# A Nanobody Against a Dabb Family Protein, One Substitution at a Time

A lysine projects from a helix of a Dabb family protein from *Clostridioides mangenotii*, placing a positive charge between an isoleucine and a valine on neighbouring turns. This protein is our target, and the binder is a nanobody.

Target sequence: MLSVNINARGGTMVRHVVFWNFDEKASTEEKFISSKKIKVDLENLGKIVNGVIEIKVSINPLSSSNVDIMLDSLFESEEDLINYQNHPEHKKIGEYVKSLMCSRKCFDSKE

Starting nanobody: QVQLVETGGGLVQPGGSLRLSCTASGFTFRFYDMNWVRQAPGKGLEWLSLINGFRGYTSYADSVKGRFTISRDNAKNTLYLQMNSLQPDDTAVYFCARGILGLFLRGVSVLDHWGQGTQVTVSS

Co-folded model of the target and the binder:
Amino acid sequence: MLSVNINARGGTMVRHVVFWNFDEKASTEEKFISSKKIKVDLENLGKIVNGVIEIKVSINPLSSSNVDIMLDSLFESEEDLINYQNHPEHKKIGEYVKSLMCSRKCFDSKE
Amino acid sequence: QVQLVETGGGLVQPGGSLRLSCTASGFTFRFYDMNWVRQAPGKGLEWLSLINGFRGYTSYADSVKGRFTISRDNAKNTLYLQMNSLQPDDTAVYFCARGILGLFLRGVSVLDHWGQGTQVTVSS
């Protein structure tokens, strides 16, 4: 059996998944408005940062979910993920998100 | 009808302080980021600060960081700007402005309703 590994940029692609929960004081209105802001800001950042293959922020969990927001993103390489995380706009978005959330879980994997 | 009315401007000596107020009506105040913007004589609009309505997250332009403090009282539908250590180049018309619902963007292009402004003059 033959397999072909295609490495378009000289590195292994990386998936970056983050889950957040709002703190327990958050009202329904706060969750709705803030979730929309977070989605727009993070997805727009993905359009301006090099090496981002995809970013999707999901803000409408089913009742079976135990998390409120999911970021699912794919990068050309681990270096591109690090550059994204160090971007000044990412840092500002992160401060805003941290002010709203009681928990953050992150899973980074090679693709 | 959305209304924003600024008060508290005036003449102050260099090094002095002023507190501006902005009374809001016609919308659910706590849902919106609120902003201060100024326009100095012969210059364009300069965004100064914003404050989130839910958790009070704040952001400041570098030109005023450490000297100006934005705050709000959601029960009174009022936005505030405490201005300390005022200098002549702080002379401007100061505007209260409302951010677009559901967007966190800094700058004047993303403000959809404005007050008429209040004059602050810093002069000896």

That lysine, K37, forms a salt bridge with binder D33. Nearby, binder F31, F54 and L101 gather around target I33, while binder Y57 and R106 reach a second helical stretch, from E89 to Y96. Numbering runs sequentially along each chain and follows no antibody scheme.

All structures and all effects on binding are computed rather than measured. Each candidate makes one substitution in the baseline, the best nanobody so far, and is compared with it.

## 1. N52D

Q: What does a negative charge do at position 52 in CDR2?

A: Predicted binding is improved, and N52D joins the baseline. The asparagine only grazes target Y96. The aspartate lightly touches both Y96 and K37, and binder F104 gains packing against Y96. A second acid near the lysine plausibly helps.

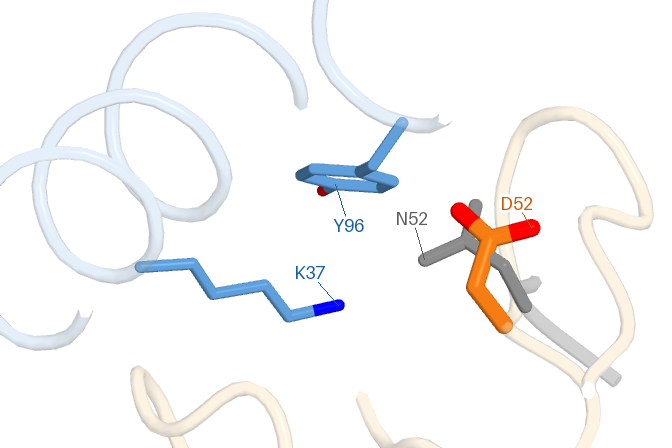
N52D beside target K37 and Y96, with the old side chain gray, the new one orange and target residues blue. Throughout, dashed lines are the polar contacts of just the one model drawn; the text follows the consensus of the predictions, so the two can differ.

## 2. G102L

Q: What happens when this CDR3 glycine becomes leucine?

A: The candidate is predicted to bind far worse. G102 makes a backbone-to-backbone hydrogen bond with target K37, whereas the leucine variant has no reliable placement. Such a close approach probably leaves little room for a side chain.

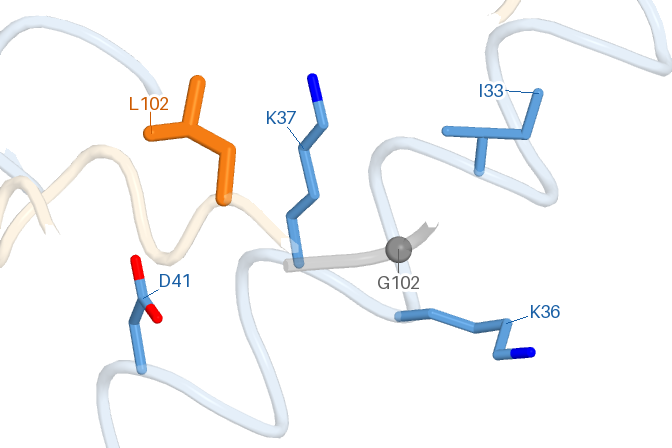
G102L overlaid on the baseline pose, with target I33, K36, K37 and D41.

## 3. F54Y

Q: How does adding a hydroxyl to F54 in CDR2 play out?

A: Predicted affinity is much lower. The phenylalanine lies against target E29, E30 and I33, and no dependable pose emerges with tyrosine. The hydroxyl may crowd this spot or be buried without a partner.

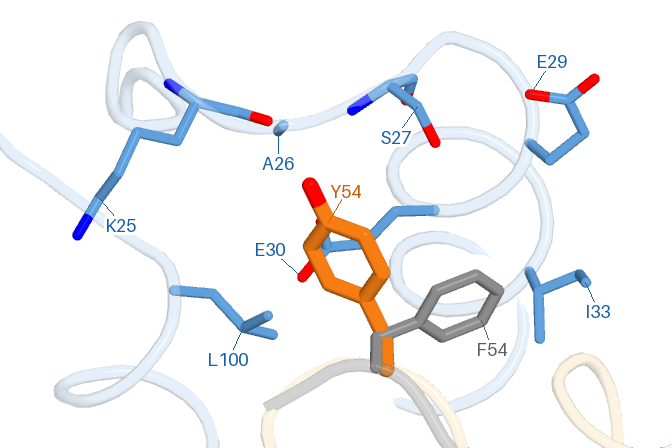
F54Y laid onto the baseline pose, among target residues including E29, E30 and I33.

## 4. G102Q

Q: What about a flexible, polar glutamine at position 102?

A: Predicted binding is reduced. Glutamine packs against target V40, but the backbone hydrogen bond to K37 is gone. Binder L103 shifts from V40 to K37, while binder L101 and R106 lose their packing on I33 and K92, respectively. Accommodating a side chain here appears to disturb much of CDR3.

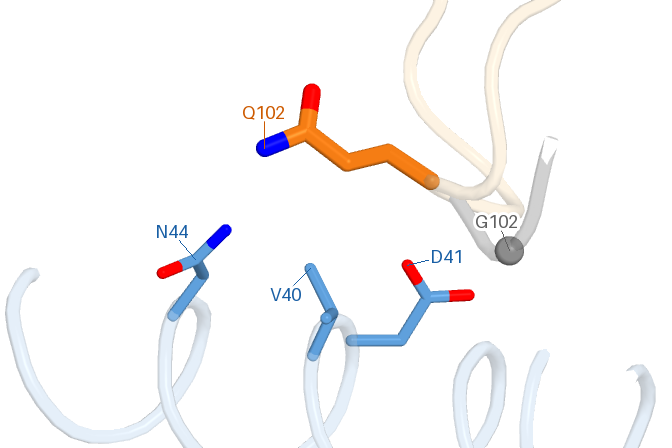
G102Q with target V40, D41 and N44, the earlier binder laid onto the new pose.

## 5. D33W

Q: What follows when tryptophan replaces D33 in CDR1?

A: The substitution is predicted to destabilize the complex greatly. The salt bridge to target K37 gives way to packing against K37 and Y96. Binder R30 gains a salt bridge to target E29, and binder L103 loses V40. The new contacts seem a poor trade for pairing the lysine's charge.

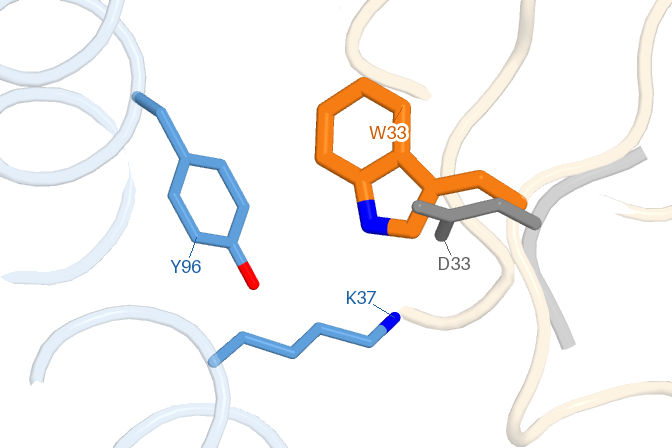
D33W next to target K37 and Y96.

## 6. L101Y

Q: How does tyrosine compare with leucine at position 101 in CDR3?

A: Predicted binding is essentially unchanged, so the baseline keeps leucine. Both residues pack against target I33, and tyrosine also reaches target F32 and K36. There seems to be room for a ring, though the wider contact brings no clear benefit.

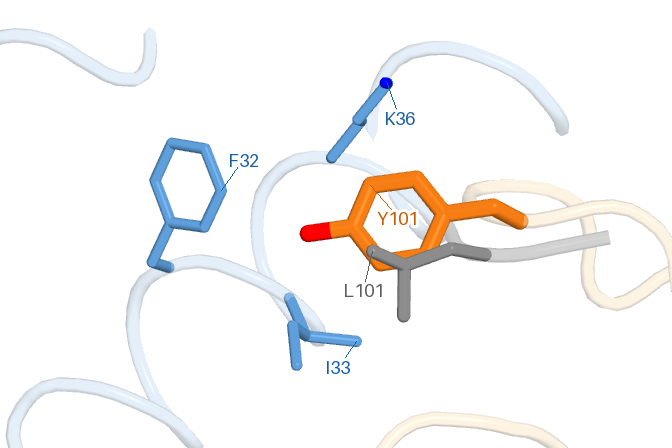
L101Y with target F32, I33 and K36.

## 7. D33Y

Q: And tyrosine at position 33?

A: The modelled interaction gets much weaker, and the nanobody cannot be placed with confidence. Like tryptophan, tyrosine is bulky and uncharged, which suggests that the aspartate's salt bridge to target K37 is hard to replace.

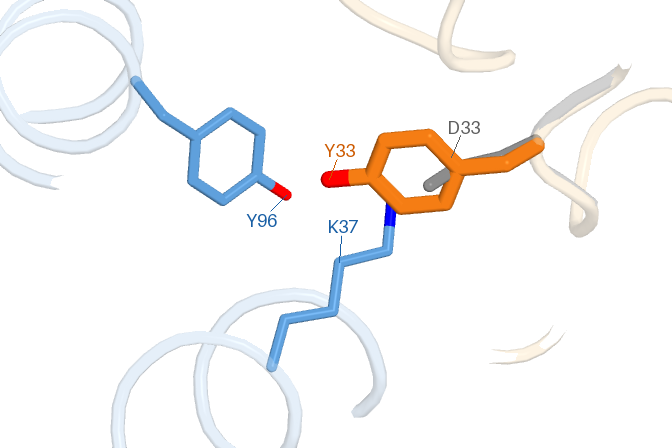
D33Y superimposed on the baseline pose, near target K37 and Y96.

## 8. F31V

Q: What is the effect of exchanging F31 in CDR1 for valine?

A: Predicted binding is sharply reduced. The ring rests on target E29 and I33, while the valine variant yields no trustworthy pose. Valine is also hydrophobic, but probably too short to cover that surface.

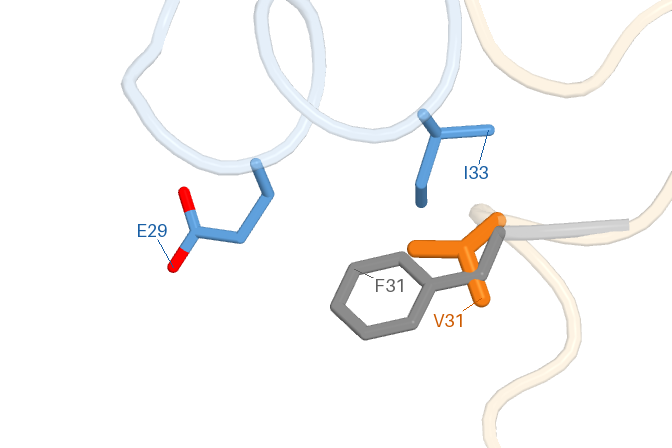
F31V overlaid on the baseline pose, with target E29 and I33.

## 9. D52Y

Q: How does position 52 respond to tyrosine?

A: Predicted affinity is far lower. The aspartate sits at the edge of target K37 and Y96, and with tyrosine the binding geometry becomes uncertain. Lost charge, added bulk or both could be responsible.

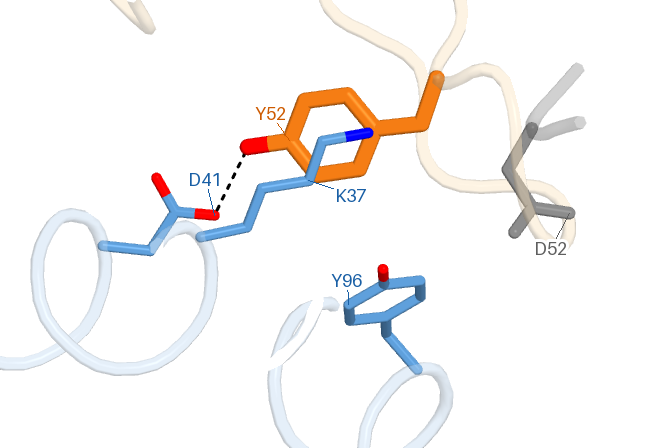
D52Y with target K37, D41 and Y96.

## 10. Y57F

Q: What comes of removing the hydroxyl from Y57 in CDR2?

A: This candidate is predicted to bind better and becomes the baseline, carrying N52D and Y57F. Either ring packs against target E95 and Y96, so the contacts do not explain the gain. Perhaps phenylalanine is simply easier to shield from water.

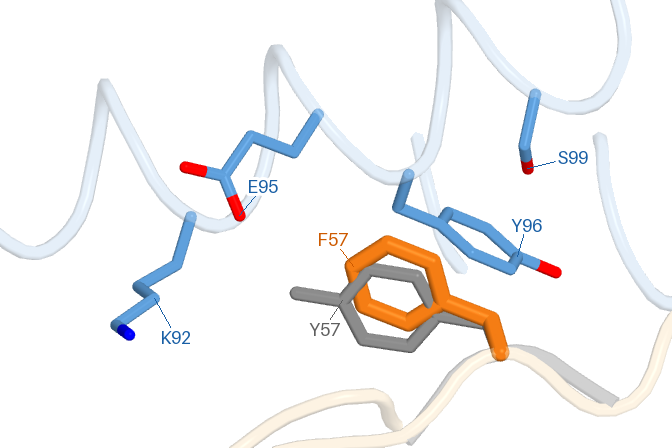
Y57F beside target K92, E95, Y96 and S99.

## 11. R106N

Q: What if R106 in CDR3 becomes a neutral asparagine?

A: Predicted affinity is about the same, and arginine stays. R106 forms a salt bridge with target E89 but also packs against the like-charged K92. Asparagine gives up the bridge, keeps the packing and hydrogen bonds to K92. Binder F104 adds packing and a backbone hydrogen bond to that lysine, so gains and losses may cancel.

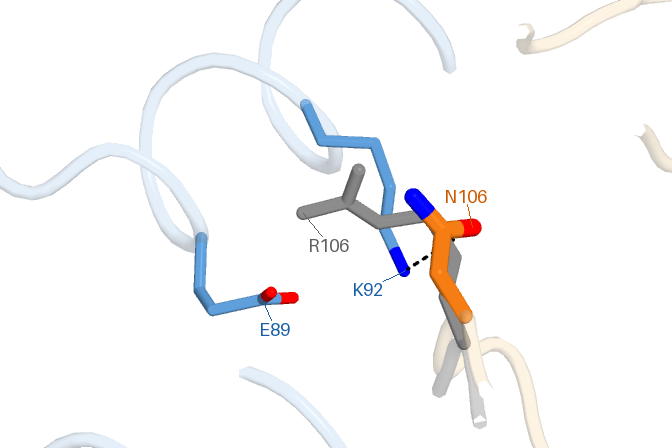
R106N with target E89 and K92.

## 12. F54W

Q: How does tryptophan fare at position 54?

A: It is predicted to destabilize the complex severely. No convincing pose replaces the phenylalanine's fit against target E29, E30 and I33. Together with F54Y, this suggests little tolerance for a larger or more polar ring.

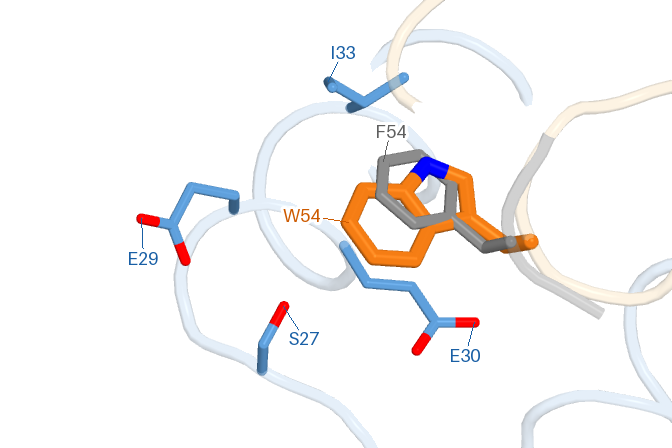
F54W near target S27, E29, E30 and I33.

## 13. F54I

Q: What does isoleucine do at the same position?

A: The modelled interaction gets weaker. Isoleucine retains target E30 and I33 but loses E29. Binder R55 loses its salt bridge to target D23 and its packing on E30, though it also leaves the like-charged K25. Binder D52 gains a salt bridge to K37, plus a hydrogen bond and packing with Y96. Apparently these gains cannot offset the losses around the missing ring.

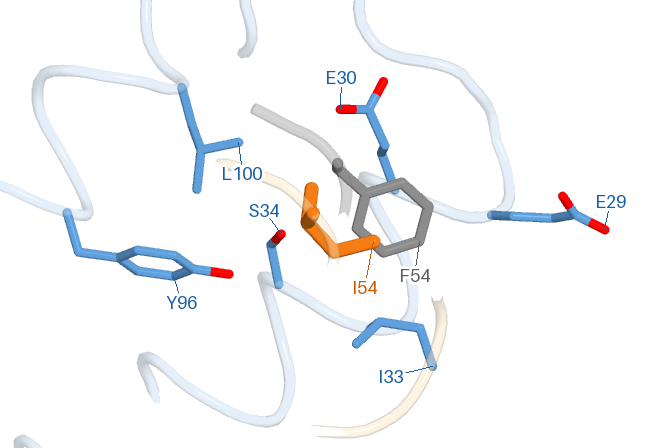
F54I among target residues including E29, E30, I33 and Y96.

## 14. F57T

Q: What happens with threonine at position 57?

A: The candidate is predicted to bind much worse, and its placement is unresolved. A short, polar side chain probably cannot reproduce the ring's packing across target E95 and Y96.

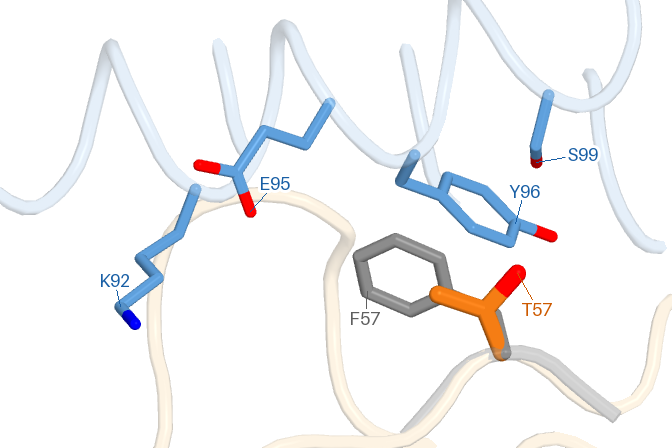
F57T laid onto the baseline pose, with target K92, E95, Y96 and S99.

## 15. R30H

Q: How does histidine compare with arginine at position 30 in CDR1?

A: Predicted binding is effectively unchanged, and R30 remains. Neither residue holds a steady contact with the target in this comparison, which likely explains the indifference.

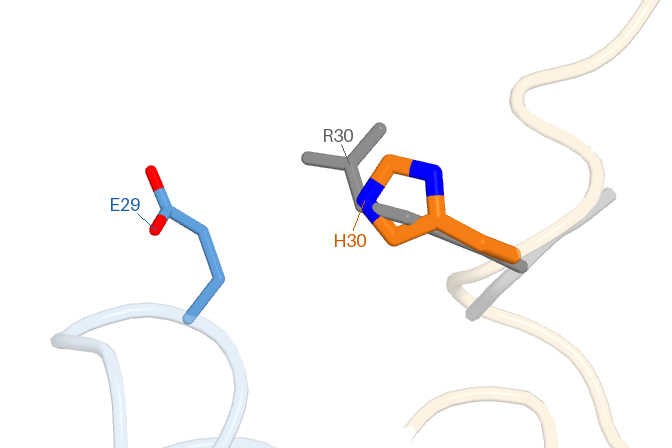
R30H shown with target E29.

## 16. L103V

Q: What results from shortening L103 in CDR3 to valine?

A: The substitution is predicted to stabilize the complex and is carried into the baseline. Leucine packs against target V40, whereas valine only brushes V40 and K37. Lighter contact does not itself explain the gain, although a smaller residue might let the loop settle more comfortably.

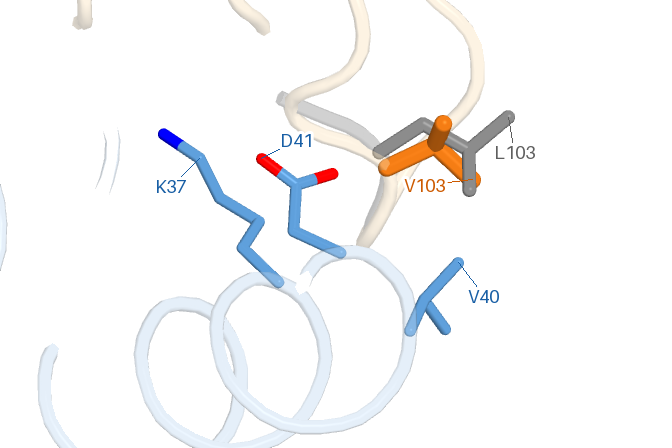
L103V beside target K37, V40 and D41.

## 17. F57G

Q: What if position 57 becomes glycine?

A: Predicted affinity is far lower, with no well-defined pose. Glycine removes the ring that lies against target E95 and Y96 and may also loosen the backbone. As with threonine, lost packing is a likely cause.

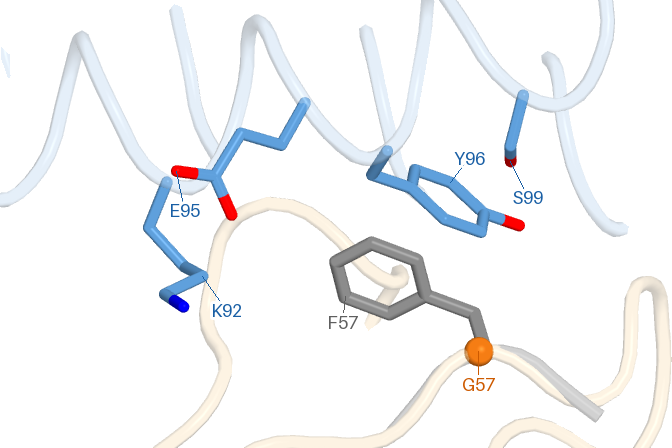
F57G overlaid on the baseline pose, with target K92, E95, Y96 and S99.

## The resulting nanobody

The best design is candidate 16, which combines N52D, Y57F and L103V. It is predicted to bind far better than the start, with moderate confidence in the modelled interface.

Final sequence: QVQLVETGGGLVQPGGSLRLSCTASGFTFRFYDMNWVRQAPGKGLEWLSLIDGFRGFTSYADSVKGRFTISRDNAKNTLYLQMNSLQPDDTAVYFCARGILGVFLRGVSVLDHWGQGTQVTVSS

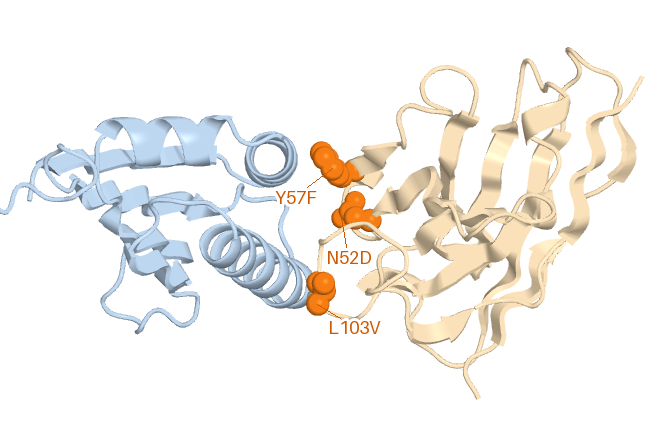
The whole final complex, with the target pale blue, the binder pale orange and the side chains from N52D, Y57F and L103V as orange spheres.

## What this target wants from a binder

Around target K37, the predictions favor small acidic side chains: binder D33 for the salt bridge, with D52 close by. They also favor glycine at binder position 102, whose backbone bonds to that of K37.

They favor phenylalanine at binder positions 31 and 54, over target E29 and I33, and at 57, against target E95 and Y96. Valine is preferred to leucine at binder position 103.

In the final model, binder R55 pairs with target D23 and E30. Binder F104 spans both helical stretches, touching K37, D41, K92, I93 and Y96, and the backbone of binder L105 bonds to D41. These binder residues were never substituted, so their preferences are untested. Binder positions 30, 101 and 106 each tolerate the one alternative tried.

The predictions argue against aromatic residues at binder positions 33 and 52, bulky side chains at 102, smaller residues at 31 and 57, and either enlarging or removing the ring at 54.